Interviewer: The target comes from the Bacillus RNA polymerase sigma-35 factor: MAIDYVSPTLNQYKALIRKEANLYGDIRIAAVCGDYMKARDLKQEKKLMEVRIRIIEAAFVLKNKNKKEKTTA

The starting design is a 91-residue minibinder: SSKEKKEALLNSKAGKKLLEKYGDYFINLIREFAKEDGLELSEKEVKEDLGDMFEQFKKFKVKDLEELKKKESDDQKEFLEDLIEFVKENN

Predicted complex (target, then binder):
């Protein structure tokens, strides 16, 4: 799926969130199975996915969730 | 001070470049998202949201953006390069 950071859709955002959740599970499975190279590759992919999601969230400015209270670290 | 920081980001050289190339898309996203909640934003409110967006952009690490750029299409590489300049200028 091609990602458009300048003009993303809500469906693209939701798909990325689902993919990130799947990567989390896949990393745990790979580690349990002792496939450490696969787990490392999947961790790198998850890190890139997190960056993609953050760019899209910033571009969406998810006002109802973001601006009011959701996260302040 | 926080509003001054947002103004500085929007008025930076790289910030102005982002707005020239992508600003209409950003504004459309802001207005469309607000409209889903039944909100119509004033021009002042839109500008405030642009400032919030640029504060989020500033938080990225150049290393992470460079790695991502290697994986993206040519059109998105251009956007990521412009974003990298913005992060470098404002950090």
């Amino acid at each position: 799926m091609a990602i458009d950071y300048v003009s993303p859709t809500l469906n693209q955002y939701k798909a990325l969130i689902r993919k990130e959740a799947n990567l989390y599970g896949d990393i745990r499975i790979a580690a349990v199975c002792g496939d450490y190279m696969k787990a490392r590759d999947l961790k790198q992919e998850k890190k890139l996915m997190e960056v993609r999601i953050r760019i899209i969230e910033a571009a969406f400015v998810l006002k109802n969730k973001n601006k009011k209270e959701k996260t302040t670290a | 001070s926080s509003k001054e920081k947002k103004e500085a980001l929007l008025n930076s050289k790289a910030g102005k470049k982002l707005l020239e190339k992508y600003g209409d898309y950003f504004i459309n996203l802001i207005r469309e998202f607000a409209k889903e909640d039944g909100l119509e934003l004033s021009e002042k409110e839109v500008k405030e949201d642009l400032g919030d967006m640029f504060e989020q952009f500033k938080k990225f690490k150049v290393k992470d953006l460079e790695e991502l750029k290697k994986k993206e299409s040519d059109d998105q590489k251009e956007f990521l390069e412009d974003l990298i300049e913005f992060v470098k200028e404002n950090n």

How does it sit?

Designer: All structures and binding effects described here come from computer prediction, not experiment. The binder's helices 2 and 3 lie against the target's helical stretch from A58 to L62. Binder F60, in a loop, joins helix 4 along target L48, V51 and I55. The target's N-terminal loop, especially Y5 and V6, meets the binder's helix 2 along with its E72, Q76 and F79.

Interviewer: The first step combines D37V, L41I, D49A and K71Y. What happens?

Designer: Predicted binding is essentially unchanged, so the start remains the current lead. Alanine only grazes target V61, which D49 rested against, but binder D52 picks up that contact. Tyrosine meets target L48 as lysine did, and neither V37 nor I41 steadily touches the target.

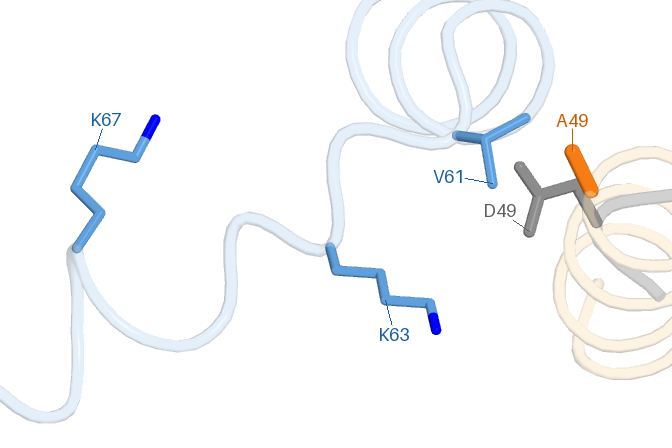
D49A with target V61, K63 and K67; close-ups show the old side chain in gray, the new in orange and target residues in blue. Only one of the repeated predictions is pictured each time, with dashes for its possible hydrogen bonds; only those that persist from model to model count as bonds in the text.

Interviewer: What about D52S, in helix 3?

Designer: It ranks about level and is not kept. Serine gives up a salt bridge to target K67 and just brushes L62, which suggests that the bridge contributes little.

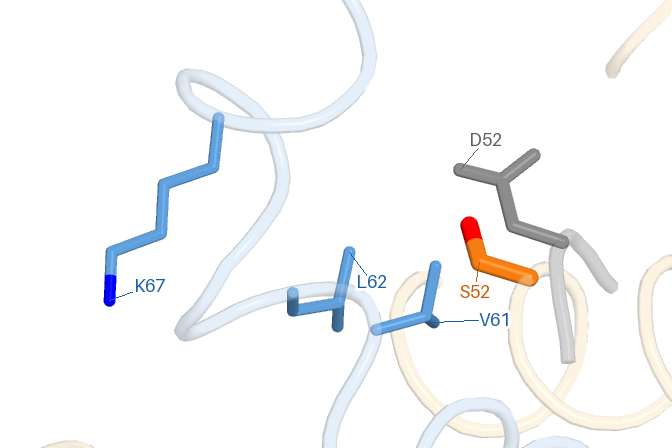
D52S with target V61, L62 and K67.

Interviewer: And Q76Y, in helix 5?

Designer: That is expected to reduce affinity. Glutamine lies along target I3, D4 and Y5 and hydrogen-bonds to the Y5 backbone. The tyrosine variant cannot be placed reliably, so I can only infer that a bulky ring fails to reproduce the amide's fit.

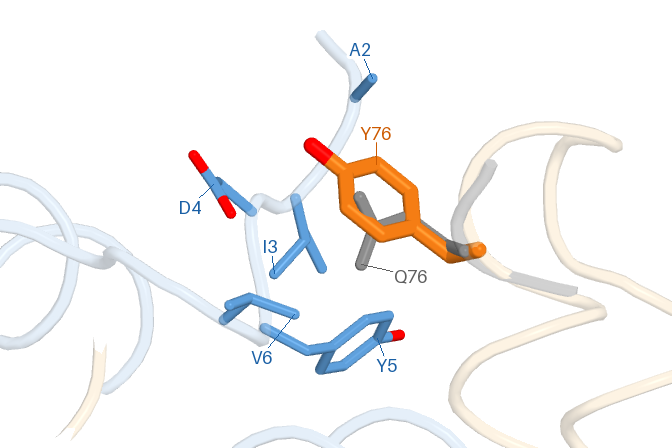
Q76Y with target I3, D4, Y5 and V6.

Interviewer: How do Y25W, L29K, D49G and E72S fare together?

Designer: They rank far lower, with no dependable pose. Lysine puts a charge where leucine met the target's nonpolar P8, A59 and F60. Serine cannot make E72's salt bridge to target R52, glycine may loosen helix 3, and tryptophan adds bulk by target V6. Any of these could contribute.

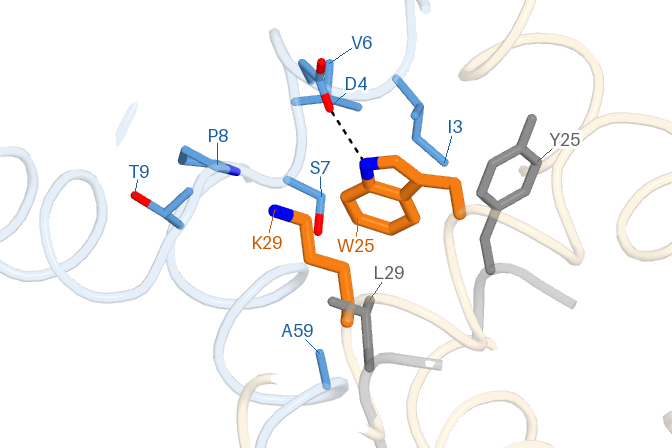
L29K and Y25W with target residues including V6, P8 and A59.

Interviewer: What does F79L do in helix 5?

Designer: Its predicted effect is negative, so the start still leads. Phenylalanine covers target Y5 and V6, and with leucine the binder's placement becomes uncertain. The broad aromatic face probably supports that loop better than a smaller, branched side chain.

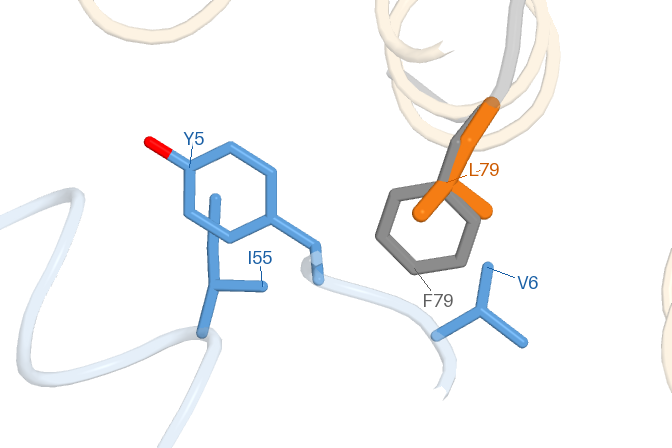
F79L with target Y5, V6 and I55.

Interviewer: And Y25R, in helix 2?

Designer: Predicted binding is improved, and this becomes the current lead. Arginine keeps tyrosine's contact with target V6, which binder F26 now reaches too, while binder M53 loses target V61. A positive charge may suit the nearby target D4, although this structure shows no salt bridge between them.

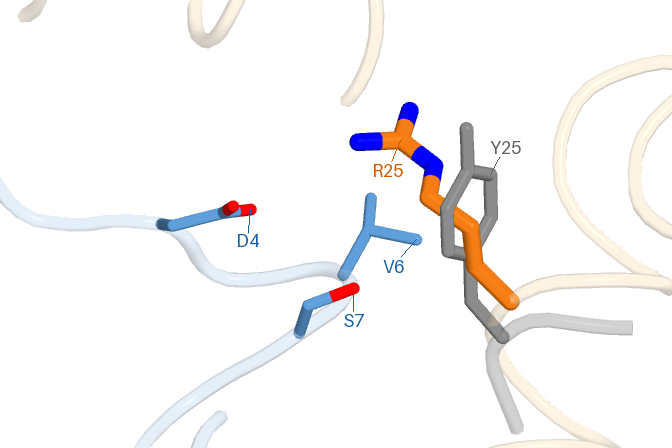
Y25R with target D4, V6 and S7.

Interviewer: What comes of adding F33E, D49Y, E72L and Q76D?

Designer: The set is disfavored by the calculation. E33 keeps target F60, adds L62, and makes a salt bridge and backbone hydrogen bond with K63. Y49 spreads over target V61, L62 and K65. However, L72 and D76 lose the hydrogen bonds to target Y5, and the bridge to R52 goes too. Those losses plausibly outweigh the gains, though no mutation is isolated here.

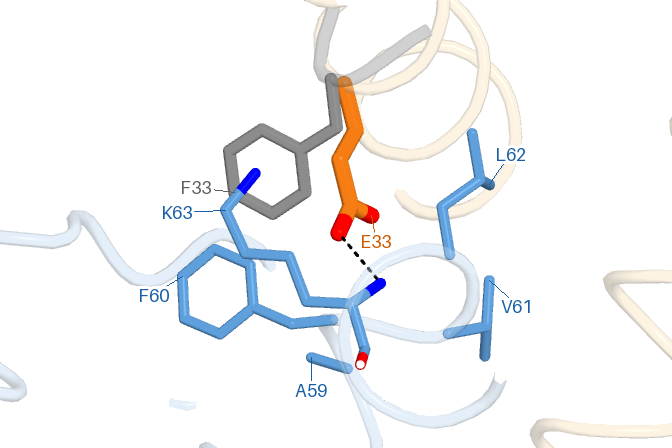
F33E with target F60, L62 and K63 among the residues shown.

Interviewer: How about F57Y, in helix 3?

Designer: It is expected to enhance affinity and joins Y25R in the current lead. Either ring rests on target A58. Nearby, binder F60 gains contact with target V51, and binder D64 forms a salt bridge with target K47. The hydroxyl shows no target partner, so a subtle change in seating may be responsible.

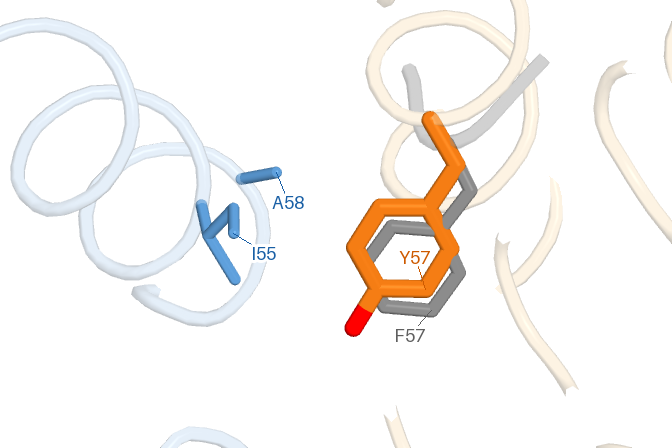
F57Y with target I55 and A58.

Interviewer: Back at position 25, what does R25M do?

Designer: It ranks lower, so arginine stays. In the current lead, R25 now has a salt bridge to target D4 and a hydrogen bond to S7, besides touching V6. Methionine retains only V6. Since tyrosine also trails arginine, the charged tip seems to offer something that nonpolar contact alone does not.

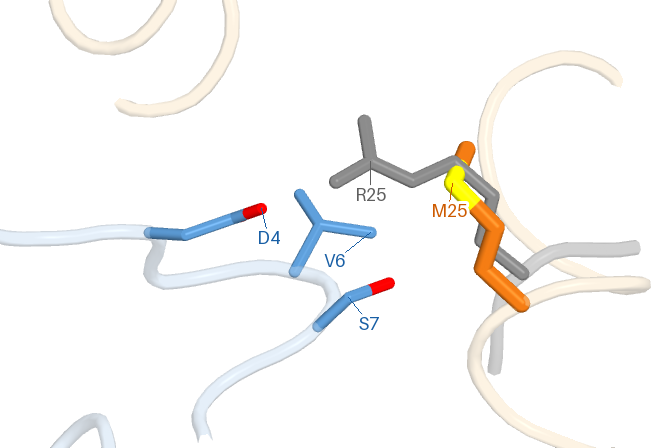
R25M with target D4, V6 and S7.

Interviewer: What about F26L, D52L, L65I and L83K in one step?

Designer: Predicted binding is sharply reduced. L26 still meets target V6, and L52 gains target L62 and K65. But I65 loses a faint touch on target V51 and I55, binder L29 shifts from target P8 and A59 to S7, and binder F60 loses V51. K83 also brings a charge near the target's nonpolar I55. Disturbed central packing is a likely cause, but I cannot assign it to one mutation.

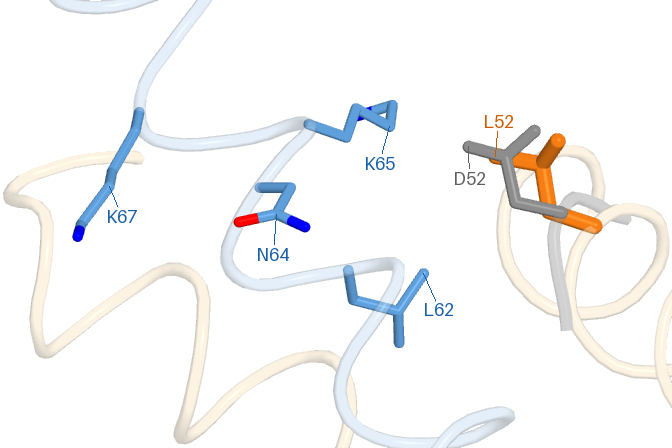
D52L with target L62, N64, K65 and K67.

Interviewer: And E72R, in the loop after helix 4?

Designer: The calculation strongly disfavors it and finds no trustworthy pose. Glutamate lies against target Y5, hydrogen-bonds to it and pairs with R52, linking the target's loop and helix. Arginine would set a positive charge against R52, presumably replacing attraction with repulsion.

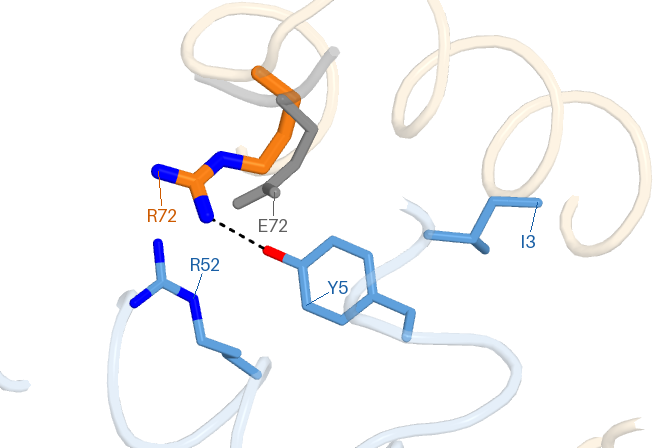
E72R with target I3, Y5 and R52.

Interviewer: What happens next door, with K71E?

Designer: The predicted effect is neutral, and lysine stays. Both side chains lean on target L48, probably through their carbon stems, so charge seems to matter little here. Binder Q76 loses contact with target D4 at no evident cost.

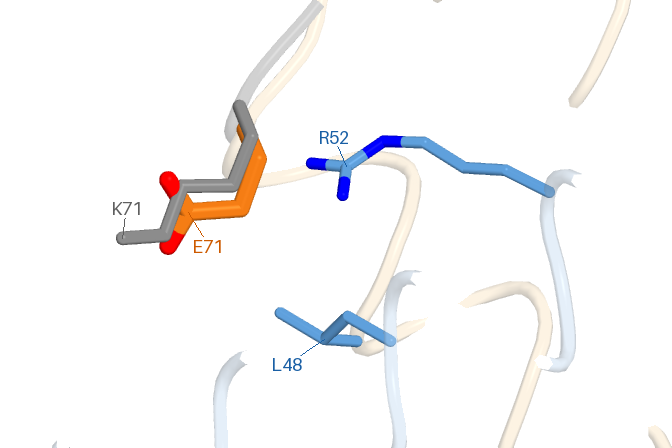
K71E with target L48 and R52.

Interviewer: How does K59S fare in helix 3?

Designer: It ranks about the same and is not carried forward. Serine hydrogen-bonds to target R54, which lysine hardly reached. Polar groups give up bonds to water when they pair, which may explain why the new bond brings no clear gain.

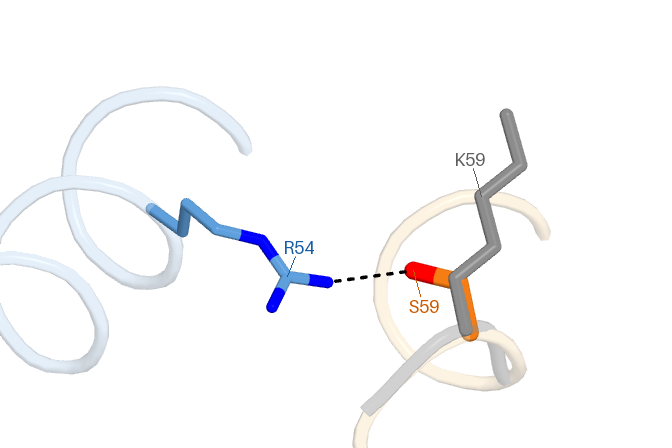
K59S with target R54.

Interviewer: And the binder's F60Q?

Designer: That is expected to reduce affinity greatly. The loop phenylalanine nestles against target V51, R54 and I55, and the glutamine variant has no reliable placement. A polar amide is probably a poor substitute for a ring on this largely hydrophobic patch.

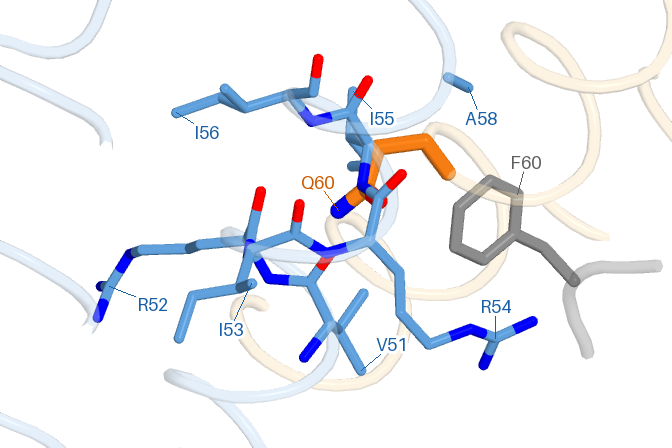
F60Q laid onto the earlier design's pose, with target residues including V51, R54 and I55.

Interviewer: What about E67M, in helix 4?

Designer: Predicted binding is about unchanged, so the current lead stands. Glutamate skims target Q44 and L48, whereas methionine settles against K47 and L48, and binder L68 gains L48 as well. The contacts do not explain why this extra packing earns nothing.

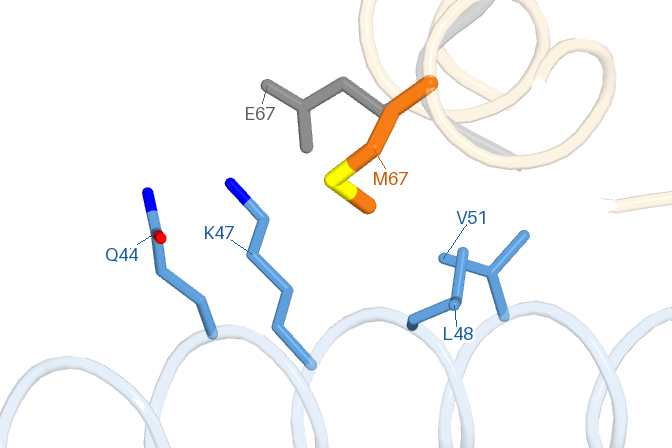
E67M with target Q44, K47, L48 and V51.

Interviewer: How do L29H, F33N, D49N and M53Q do together?

Designer: They rank higher, and all four enter the current lead. H29 keeps leucine's contacts with target P8 and A59, adds S7 and F60, and hydrogen-bonds to the P8 backbone. N33 holds target F60 and adds K63, Q53 extends from target A59 to A58, and N49 stays marginal. Binder R25 loses its bond to target S7, and binder Q76 its contact with D4. Histidine may suit this mix of nonpolar side chains and available backbone, but the credit belongs to the set.

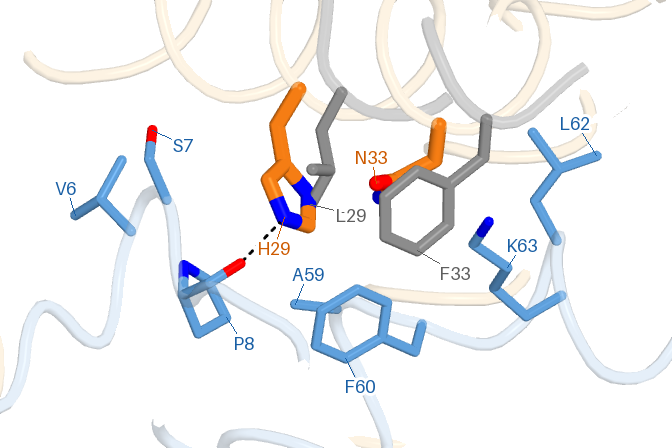
L29H and F33N with target residues including S7, P8, A59, F60 and K63.

Interviewer: And N33Y, N49Y, F60Q and L83I?

Designer: The predicted effect is strongly negative, and the complex cannot be modelled with confidence. Tyrosine replaces the asparagine beside target F60 and K63, while binder positions 49 and 83 had only glancing contacts. F60Q was very costly alone and could be enough here, so this says little about the other mutations.

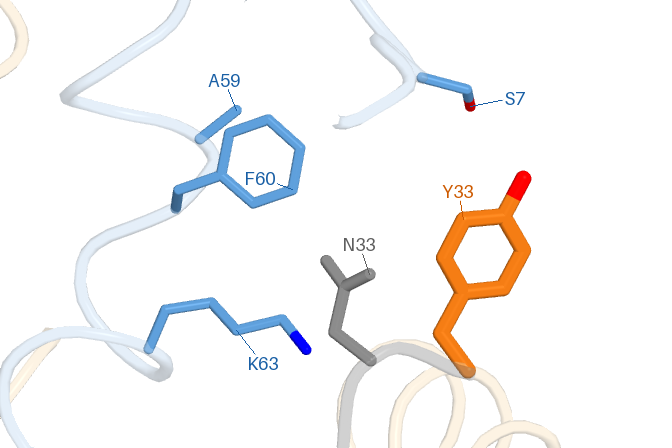
N33Y laid onto the earlier design's pose, with target S7, A59, F60 and K63.

Interviewer: Which design comes out best overall?

Designer: The one carrying Y25R, L29H, F33N, D49N, M53Q and F57Y. It ranks far higher than the start and has a confidently predicted interface: SSKEKKEALLNSKAGKKLLEKYGDRFINHIRENAKEDGLELSEKEVKENLGDQFEQYKKFKVKDLEELKKKESDDQKEFLEDLIEFVKENN

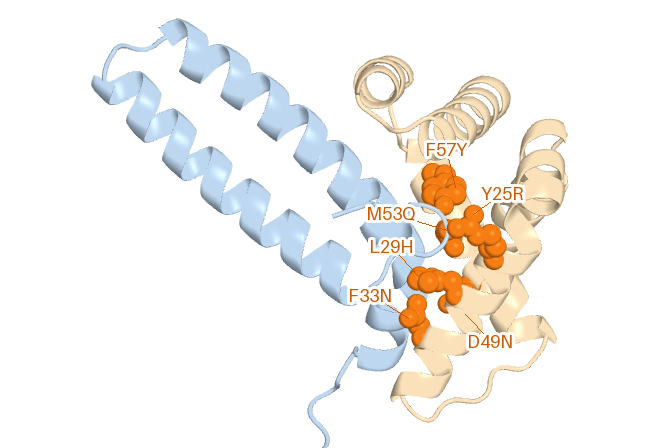
The whole final complex, with the target pale blue, the binder pale orange and side chains that differ from the start as orange spheres.

Interviewer: What does this target want from a binder?

Designer: The predictions favor aromatic rings on its nonpolar patches: binder F60 on target V51 and I55, F79 on target Y5 and V6, and Y57 on target A58. Around the target's N-terminal loop, they favor well-matched polar groups: arginine at binder position 25 for D4, glutamate at 72 for Y5 and the nearby R52, and glutamine at 76 for the Y5 backbone. Binder H29, N33, N49 and Q53 are favored as a group, while positions 52, 59, 67 and 71 each tolerate the single mutation tried.

They argue against making binder position 60 polar, shrinking 79 to leucine, putting tyrosine at 76, removing the charge at 25 or reversing it at 72. Extra contacts toward target L62 and K65 do not rescue predicted binding in the designs that disturb these anchors.